# Nanobody Recognition of a Thioredoxin-Dependent Peroxiredoxin

The target is a thioredoxin-dependent peroxiredoxin, with the sequence MIEVGKKAPALTLVNQDDDKVKLSDYAGKWVVLYFYPKDDTPGCTIEACEFSEGIKDLEKLDAIVLGCSPDDAESHRKFIAKHKLKVDLLSDPSHKVMEKYGAWGEKNMYGKIKEGVIRSTVIIDPAGKVAHHWKKVGAKGHAEKVKAKLAALREG

The binder is a nanobody (VHH), numbered sequentially along the chain; its starting sequence is DVQLVESGGGSVQAGGSLRLSCAASGKTFLIQVMGWFRQAPGKEREGVAAGKTGNGKTYYADSVKGRFTVSLDNAENTVYLQMNSLKPEDTALYYCAAKTFAPLLRFGPDDFFYWGQGTQVTVSS

A model of the two together, with the target as the first chain:
Amino acid sequence: MIEVGKKAPALTLVNQDDDKVKLSDYAGKWVVLYFYPKDDTPGCTIEACEFSEGIKDLEKLDAIVLGCSPDDAESHRKFIAKHKLKVDLLSDPSHKVMEKYGAWGEKNMYGKIKEGVIRSTVIIDPAGKVAHHWKKVGAKGHAEKVKAKLAALREG
Amino acid sequence: DVQLVESGGGSVQAGGSLRLSCAASGKTFLIQVMGWFRQAPGKEREGVAAGKTGNGKTYYADSVKGRFTVSLDNAENTVYLQMNSLKPEDTALYYCAAKTFAPLLRFGPDDFFYWGQGTQVTVSS
Repeated sequence: MIEVGKKAPALTLVNQDDDKVKLSDYAGKWVVLYFYPKDDTPGCTIEACEFSEGIKDLEKLDAIVLGCSPDDAESHRKFIAKHKLKVDLLSDPSHKVMEKYGAWGEKNMYGKIKEGVIRSTVIIDPAGKVAHHWKKVGAKGHAEKVKAKLAALREG
Repeated sequence: DVQLVESGGGSVQAGGSLRLSCAASGKTFLIQVMGWFRQAPGKEREGVAAGKTGNGKTYYADSVKGRFTVSLDNAENTVYLQMNSLKPEDTALYYCAAKTFAPLLRFGPDDFFYWGQGTQVTVSS
């Protein structure tokens, strides 16, 4: 499980361009890593679009944005193209990385308990340590909360 | 605060070669893609070639495939464009550009935040 002040769990996942991405590739940068259930659904689209709209502000804070879902790279490419997204999207079809990050678990889906993605976000500092963790969030307005928190973390 | 400076433009006869260079300075650690656009008089700026700083993966416009090669020197924060078998249609102002996110699915200027001033390439018949 994730703990603030500890090293973030390692990850190696494929992105939308079929590139293998490691978390260590981003050493020296702030990383916003968010987890979402499924490409091109209403909430997930709002979240991705709001991060894309704010990407210049996050860049000014020396941060990059990675999204992660169980969808494959082809789905991610279509999602990015359709909405002109400005974020990298990672594929975790086995949900093993999501489990390490606390982004997979039981959900109440219309009265039934099922496992699935828990919408959540981690900020990882330039040394690779967890700086903040939203264990469960709603989509609308979340990117602004992340930007505000990142700005505060950089001041501290 | 990334600055891009191009060099290597000039005039050449059709069939000739030129090599463009673009050096990046400032907050270069955030750059994930560097590449080249061009704009001929009366035409829209179009993507030519680009490369990813992390793994060297490249993208080329169909009109330049097999003739142009993009390469990156990460130690010098420099992108190159080797242009061979030049045609009069390649005549344009060539711009270096950079962006801080990875996708190369669509190679349009709206995704690039940092631009050089441009270097002229003129190919005579």

Every structure and every binding effect described here was computed, by modelling each complex and scoring its interface, and none was measured.

## 1. Pro103Ser

Pro103Ser, in CDR3, was predicted to be beneficial, and the variant became the new parent. In the starting design, Pro103 packed against target residues Gln16, Ile80 and Val87. Ser103 kept only the contact with Gln16, but its backbone gained a hydrogen bond to Asp88. Nearby, the binder's Thr100 gained a hydrogen bond to Glu59, while Leu30 and Tyr114 each lost a packing contact. The exchange gave up nonpolar contact for polar contact, and a small polar residue probably suits this mixed surface better than proline does.

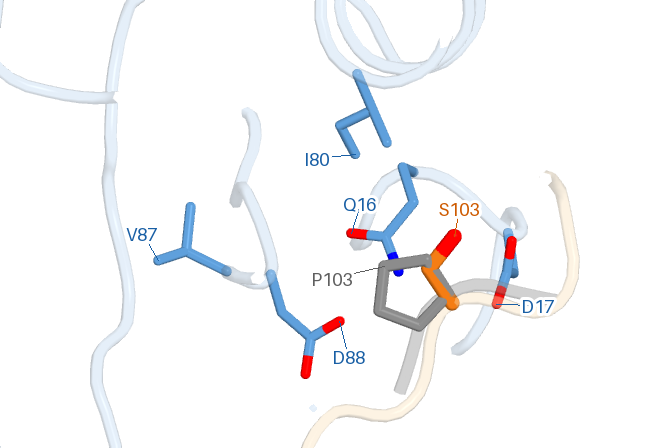
Pro103Ser, with the old side chain in gray, the new one in orange and target residues Gln16, Asp17, Ile80, Val87 and Asp88 in blue. The close-ups each come from a single predicted structure, whose polar contacts are dashed; some don't hold up in repeat predictions, and the text doesn't count them.

## 2. Lys99Arg and Arg106Leu

Lys99Arg and Arg106Leu, both in CDR3, were introduced together, and the double variant ranked higher than the parent in the predictions, replacing it. Residue 99 had no steady contact with the target either as lysine or as arginine. At position 106, arginine had packed against the target's Lys84, a residue of the same charge. Leu106 still packed there and also reached Ile80. Removing a positive charge from beside a lysine while adding nonpolar contact is a plausible reason for the gain, although the pair alone cannot divide the credit.

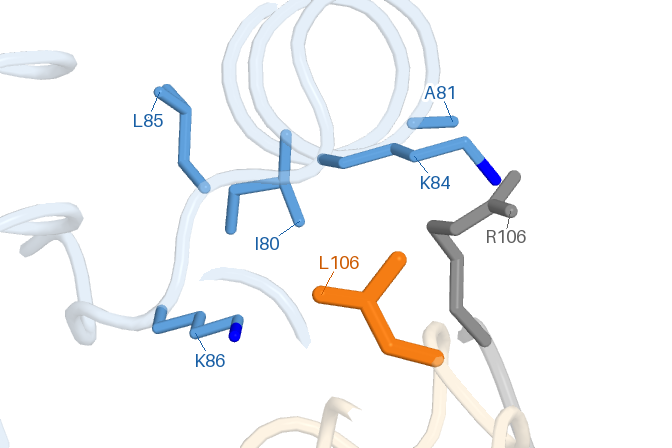
Arg106Leu, shown with target residues Ile80, Ala81, Lys84, Leu85 and Lys86.

## 3. Lys57Met and Phe113Val

The parent next received Lys57Met in CDR2 and Phe113Val in CDR3, a combination predicted to be strongly deleterious; the parent was retained. Lys57 had formed a salt bridge with the target's Asp19, packed on it, and hydrogen-bonded through its side chain to the backbone of Asp17. Met57 made no steady contact. Phe113 had packed on Ile55 and Lys56, whereas Val113 touched only Lys56. Methionine carries no charge with which to answer the aspartates, and valine is smaller than phenylalanine. Either loss could have contributed, and their shares cannot be separated.

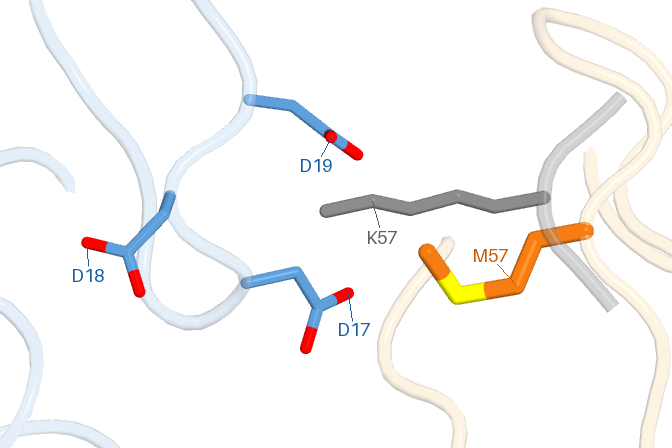
Lys57Met, shown with target residues Asp17, Asp18 and Asp19.

## 4. Phe101Trp

Phe101Trp, in CDR3, was predicted to be neutral, so the parent stayed in place. Phe101 had packed on the target's Lys86, and Trp101 did the same. Three polar contacts appeared elsewhere: Lys27 with the backbone of Lys60, Thr100 with Glu59, and a salt bridge between the binder's Asp111 and Lys86. They brought no predicted advantage overall. Both side chains are large and aromatic, which may be why one could stand in for the other.

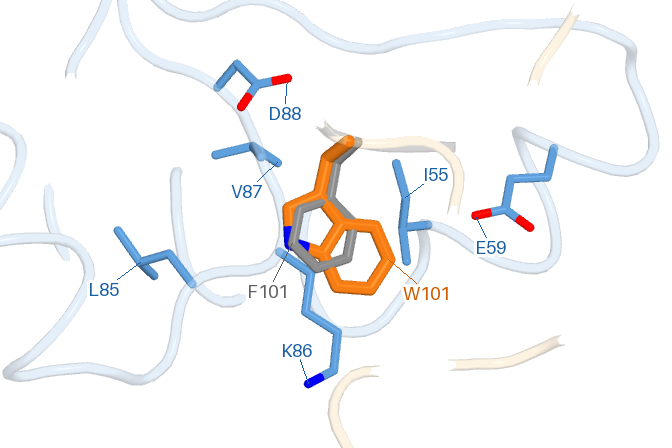
Phe101Trp, shown with target residues Ile55, Glu59, Leu85, Lys86, Val87 and Asp88.

## 5. Phe112Tyr and Phe113Leu

Phe112Tyr and Phe113Leu, neighbors in CDR3, together gave a far poorer predicted binder, and the parent was kept. Residue 112 had no steady contact with the target before or after. Leu113 lost the parent phenylalanine's contact with Ile55, kept Lys56 and added Glu59. In CDR2, Lys52 and Lys57 both lost contacts with Asp17, and Lys57 no longer packed on Asp19. Leucine is nonpolar but not aromatic, so the loss of the ring may have mattered; the pairing leaves this unproven.

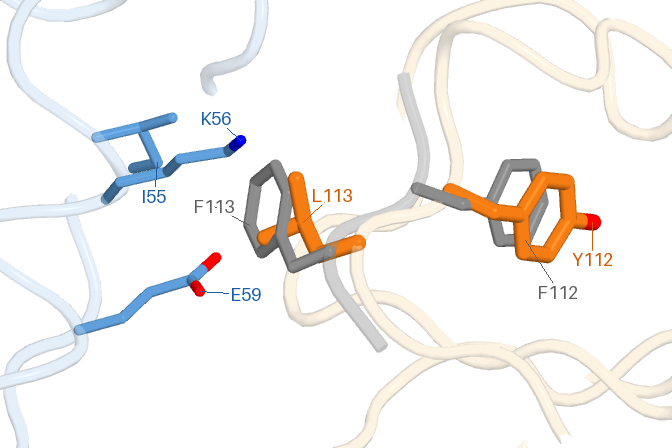
Phe113Leu and Phe112Tyr, shown with target residues Ile55, Lys56 and Glu59.

## 6. Leu106Arg

Leu106Arg, tested alone, was predicted to be strongly deleterious, and the parent remained unchanged. The parent's Leu106 packed on the target's Ile80 and Lys84. Arg106 lost Ile80 and placed its positive charge close to that of Lys84. Like charges repel, which probably explains much of the penalty. Because this substitution restored the original residue on its own, it also supports leucine as an important part of the earlier paired gain.

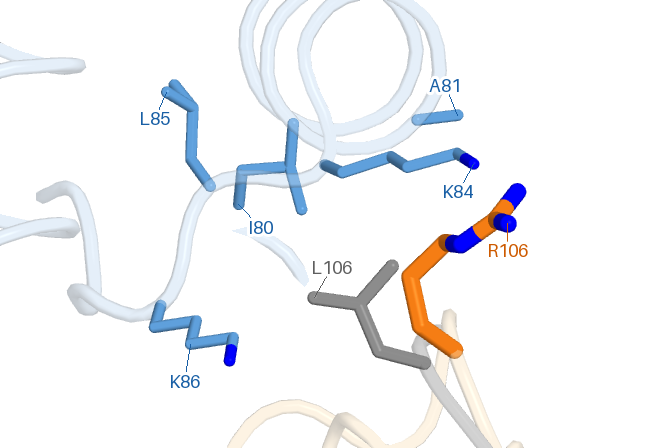
Leu106Arg, shown with target residues Ile80, Ala81, Lys84, Leu85 and Lys86.

## 7. Ser103Tyr

With Ser103Tyr, position 103 received a large aromatic side chain, and the variant ranked far lower than the parent, which was kept. The local contacts did not foretell this. Tyr103 still packed on the target's Gln16, added Arg77 and Ile80, and kept the backbone hydrogen bond to Asp88. The binder's Asp111 even gained a salt bridge with Lys86. On the other side of the balance, Leu105 lost its contact with Ile80. Tyrosine's bulk may have been poorly accommodated here, but the contacts alone do not account for so large a predicted loss.

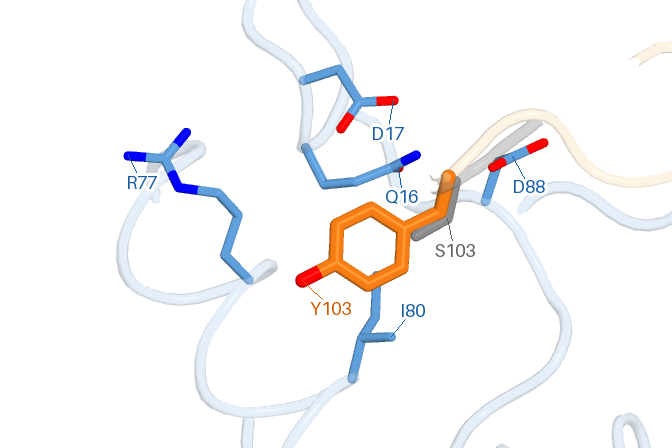
Ser103Tyr, shown with target residues Gln16, Asp17, Arg77, Ile80 and Asp88.

## 8. Lys52Arg and Phe113Leu

Lys52Arg in CDR2 was combined with Phe113Leu in CDR3, and the result was a far poorer predicted binder than the parent, which stayed. Arg52 kept the salt bridges that Lys52 had made with the target's Asp17 and Asp19, but no longer packed on Asp17. Leu113 again exchanged the contact with Ile55 for one with Glu59 while holding on to Lys56. Since the positive charge at position 52 was preserved, the loss of the aromatic ring at 113 is a reasonable suspect, though the arginine cannot be cleared.

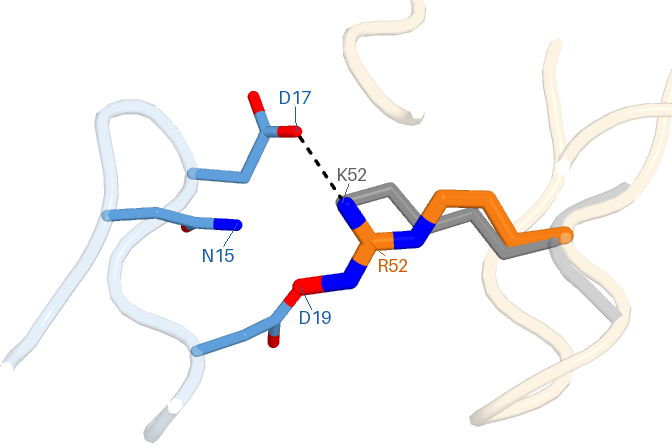
Lys52Arg, shown with target residues Asn15, Asp17 and Asp19.

## 9. Ala102Leu and Leu105Phe

Ala102Leu and Leu105Phe enlarged two CDR3 side chains at once and were predicted to be deleterious as a pair, leaving the parent in place. Leu102 kept the backbone hydrogen bond to the target's Asp88 and also packed on it. Phe105 retained Arg77 and Ile80 and added Gln16 and Ala81. Yet Ser103, lying between them, lost its backbone hydrogen bond to Asp88, and Lys57 lost its bond to the backbone of Asp17. The added bulk may have cost more in polar contacts than it returned in packing.

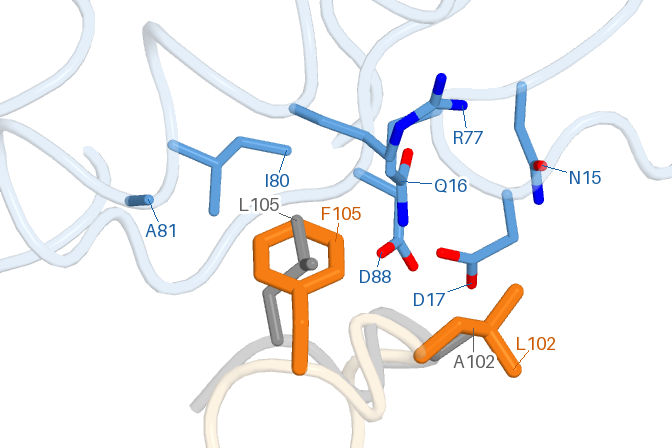
Leu105Phe and Ala102Leu, shown with target residues Asn15, Gln16, Asp17, Arg77, Ile80, Ala81 and Asp88.

## 10. Lys27Phe

Lys27Phe, a single substitution in CDR1, was predicted to be strongly deleterious, and the parent was retained. Lys27 had formed a salt bridge with the target's Asp62. Phe27 made no steady contact at all, and Lys52 lost its packing on Asp17. Phenylalanine has no charge to pair with an aspartate, so the missing salt bridge is the likeliest cause.

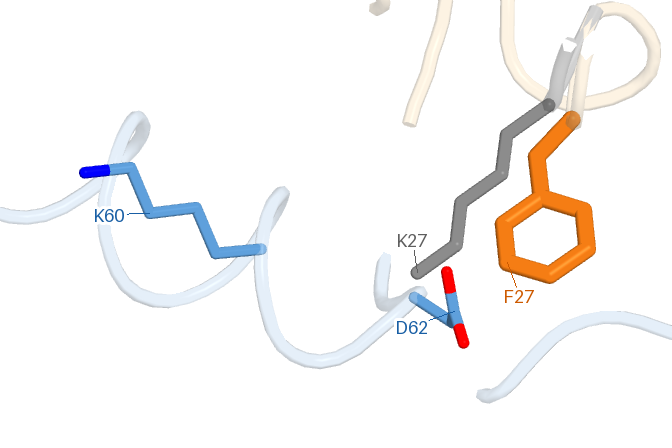
Lys27Phe, shown with target residues Lys60 and Asp62.

## 11. Thr100Val

Thr100Val, in CDR3, proved neutral in the predictions, and the parent did not change. Thr100 had packed on the target's Glu59, and so did Val100. The two side chains are similar in size, and the parent's threonine was making no hydrogen bond to the target that valine would forfeit. That similarity probably explains the even result.

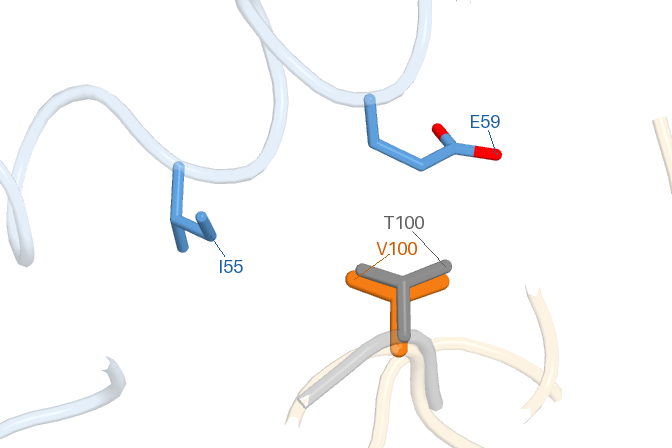
Thr100Val, shown with target residues Ile55 and Glu59.

## 12. Leu105Tyr and Phe113Glu

Leu105Tyr and Phe113Glu, both in CDR3, together ranked far lower than the parent, which was kept. Tyr105 held on to the target's Arg77 but exchanged Ile80 for Asp17. Glu113 lost the packing on Ile55 and Lys56 and brought a negative charge close to Glu59. New hydrogen bonds from Lys27 and Thr100 did not rescue the prediction. Repulsion between the two glutamates probably contributed, although the tyrosine's share is unknown.

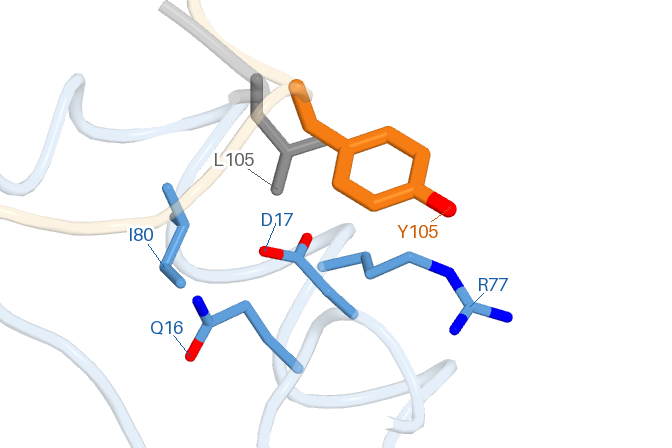
Leu105Tyr, shown with target residues Gln16, Asp17, Arg77 and Ile80.

## 13. Thr100Asn and Ser103Asn

Thr100Asn and Ser103Asn placed two asparagines in CDR3, and the double variant was a better predicted binder, becoming the new parent. Asn100 kept its packing on the target's Glu59 and hydrogen-bonded to the backbone of Ala63. Asn103 retained Gln16 and the backbone hydrogen bond to Asp88, while its side chain added packing on Ile80 and hydrogen bonds to the backbone of Leu85 and Val87. Leu104, Leu106 and Phe113 also gained packing contacts. Asparagine's polar amide suits such bonding, but the pair does not show which substitution mattered more.

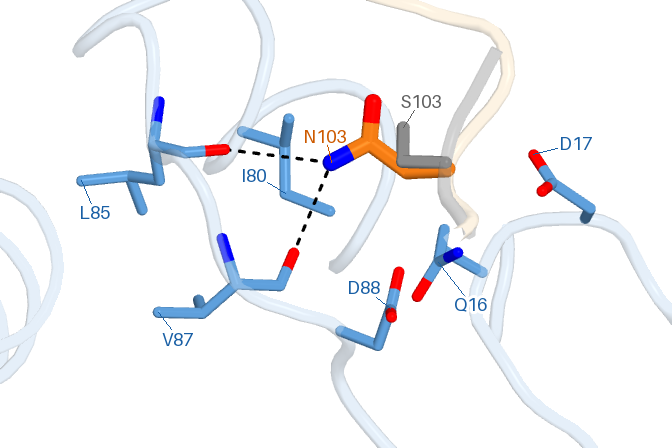
Ser103Asn, shown with target residues Gln16, Asp17, Ile80, Leu85, Val87 and Asp88.

## 14. Lys57Pro and Leu105Phe

Lys57Pro in CDR2 and Leu105Phe in CDR3 were predicted to be strongly deleterious together, so the asparagine-containing parent stayed. Pro57 lost the lysine's salt bridge with the target's Asp19 and its hydrogen bond to the backbone of Asp17, leaving only slight contact with either residue. Phe105 kept Arg77 but lost Ile80. Contacts made by Leu30 and Lys52 also disappeared. Loss of the positive charge at position 57 is a likely contributor, as proline cannot replace it.

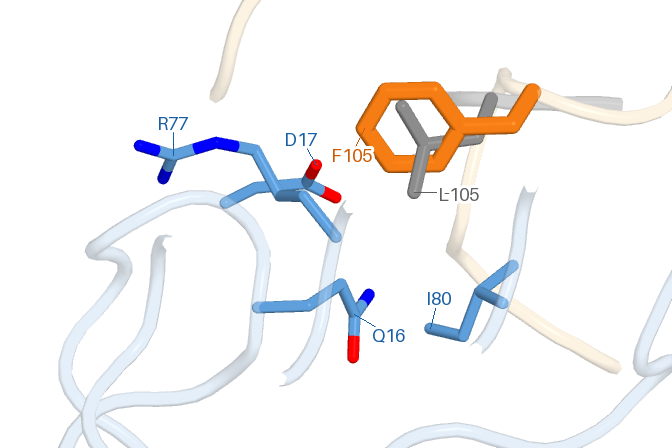
Leu105Phe, shown with target residues Gln16, Asp17, Arg77 and Ile80.

## 15. Asn100Ser

Asn100Ser was predicted to be neutral, and the parent was again retained. Asn100 had hydrogen-bonded to the backbone of the target's Ala63 and packed on Glu59. Ser100 gave up the first contact but kept the second and added a hydrogen bond to Glu59. One polar contact seems to have compensated for the other. The result also suggests that Asn100 was not essential to the parent's predicted standing.

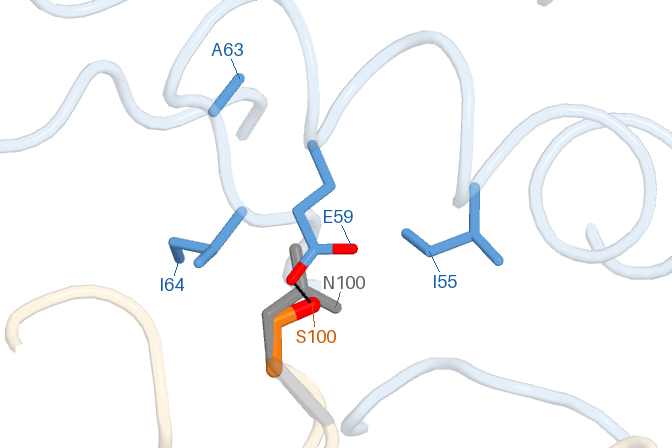
Asn100Ser, shown with target residues Ile55, Glu59, Ala63 and Ile64.

## 16. Phe29Ser and Asn103Ser

Phe29Ser in CDR1 and Asn103Ser in CDR3 together made a poorer predicted binder, and the parent was kept. Ser29 preserved the backbone hydrogen bond to the target's Lys29 but lost the phenylalanine's packing on Lys29 and Asp62. Ser103 kept Gln16 and the backbone bond to Asp88, yet lost Ile80 and the side-chain hydrogen bonds to the backbone of Leu85 and Val87. Leu104 also lost its contacts with Asp17. Serine is smaller than either residue it replaced, and the reduced contact may explain the decline without showing which site mattered more.

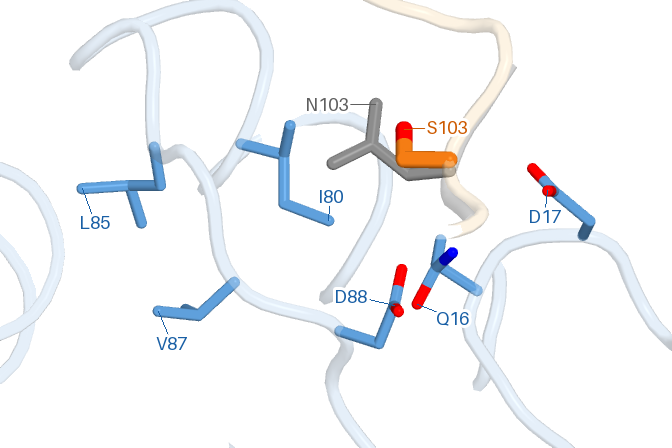
Asn103Ser, shown with target residues Gln16, Asp17, Ile80, Leu85, Val87 and Asp88.

## The Final Design and Its Lessons

The best predicted binder was the parent established by Thr100Asn and Ser103Asn. It carried Lys99Arg, Thr100Asn, Pro103Asn and Arg106Leu relative to the starting design, and ranked far higher in the predictions. Its sequence is DVQLVESGGGSVQAGGSLRLSCAASGKTFLIQVMGWFRQAPGKEREGVAAGKTGNGKTYYADSVKGRFTVSLDNAENTVYLQMNSLKPEDTALYYCAARNFANLLLFGPDDFFYWGQGTQVTVSS

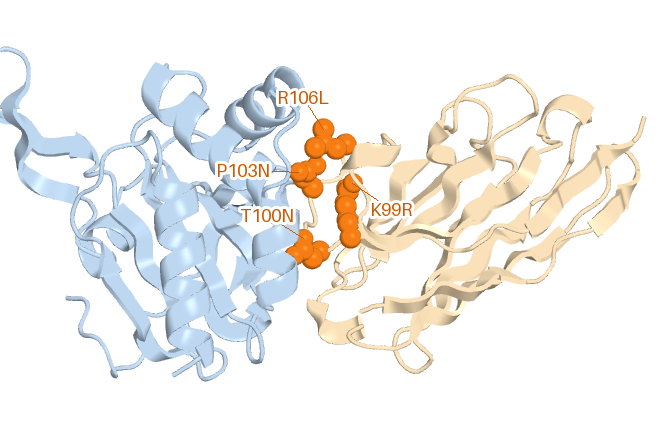
The whole final complex, with the target in pale blue, the binder in pale orange and the side chains that differ from the start as orange spheres.

The predictions favor a binder that meets this target's acidic patch with positive charge. Lys27 faces Asp62, and its replacement by phenylalanine alone was heavily penalized. Lys52 and Lys57 face Asp17 and Asp19. Both uncharged replacements at 57 fell in strongly deleterious pairs, so lysine is the prudent choice there, while arginine at 52 remains unresolved.

In CDR3, position 106 favors a nonpolar leucine beside Ile80 and Lys84; arginine is best avoided. Position 103 favors a small or medium polar residue. Serine improved on proline, tyrosine was strongly disfavored, and asparagine appeared in the best design, though never tested there alone. Position 100 is tolerant, since valine and serine were each neutral against their parents.

Position 101 accepts either phenylalanine or tryptophan, which were predicted to be equivalent; nothing without an aromatic ring was tried there. Phenylalanine also looks valuable at 113, next to Ile55 and Lys56: valine, leucine and glutamate all appeared in strongly deleterious variants, but always with a second substitution. The same caution applies to Leu105, whose aromatic replacements never appeared in a successful pair, and to Phe29. Overall, the predictions favor keeping the lysines opposite the aspartates, keeping positive charge away from Lys84 and negative charge away from Glu59, and not assuming that a larger side chain with more contacts will make a better predicted binder.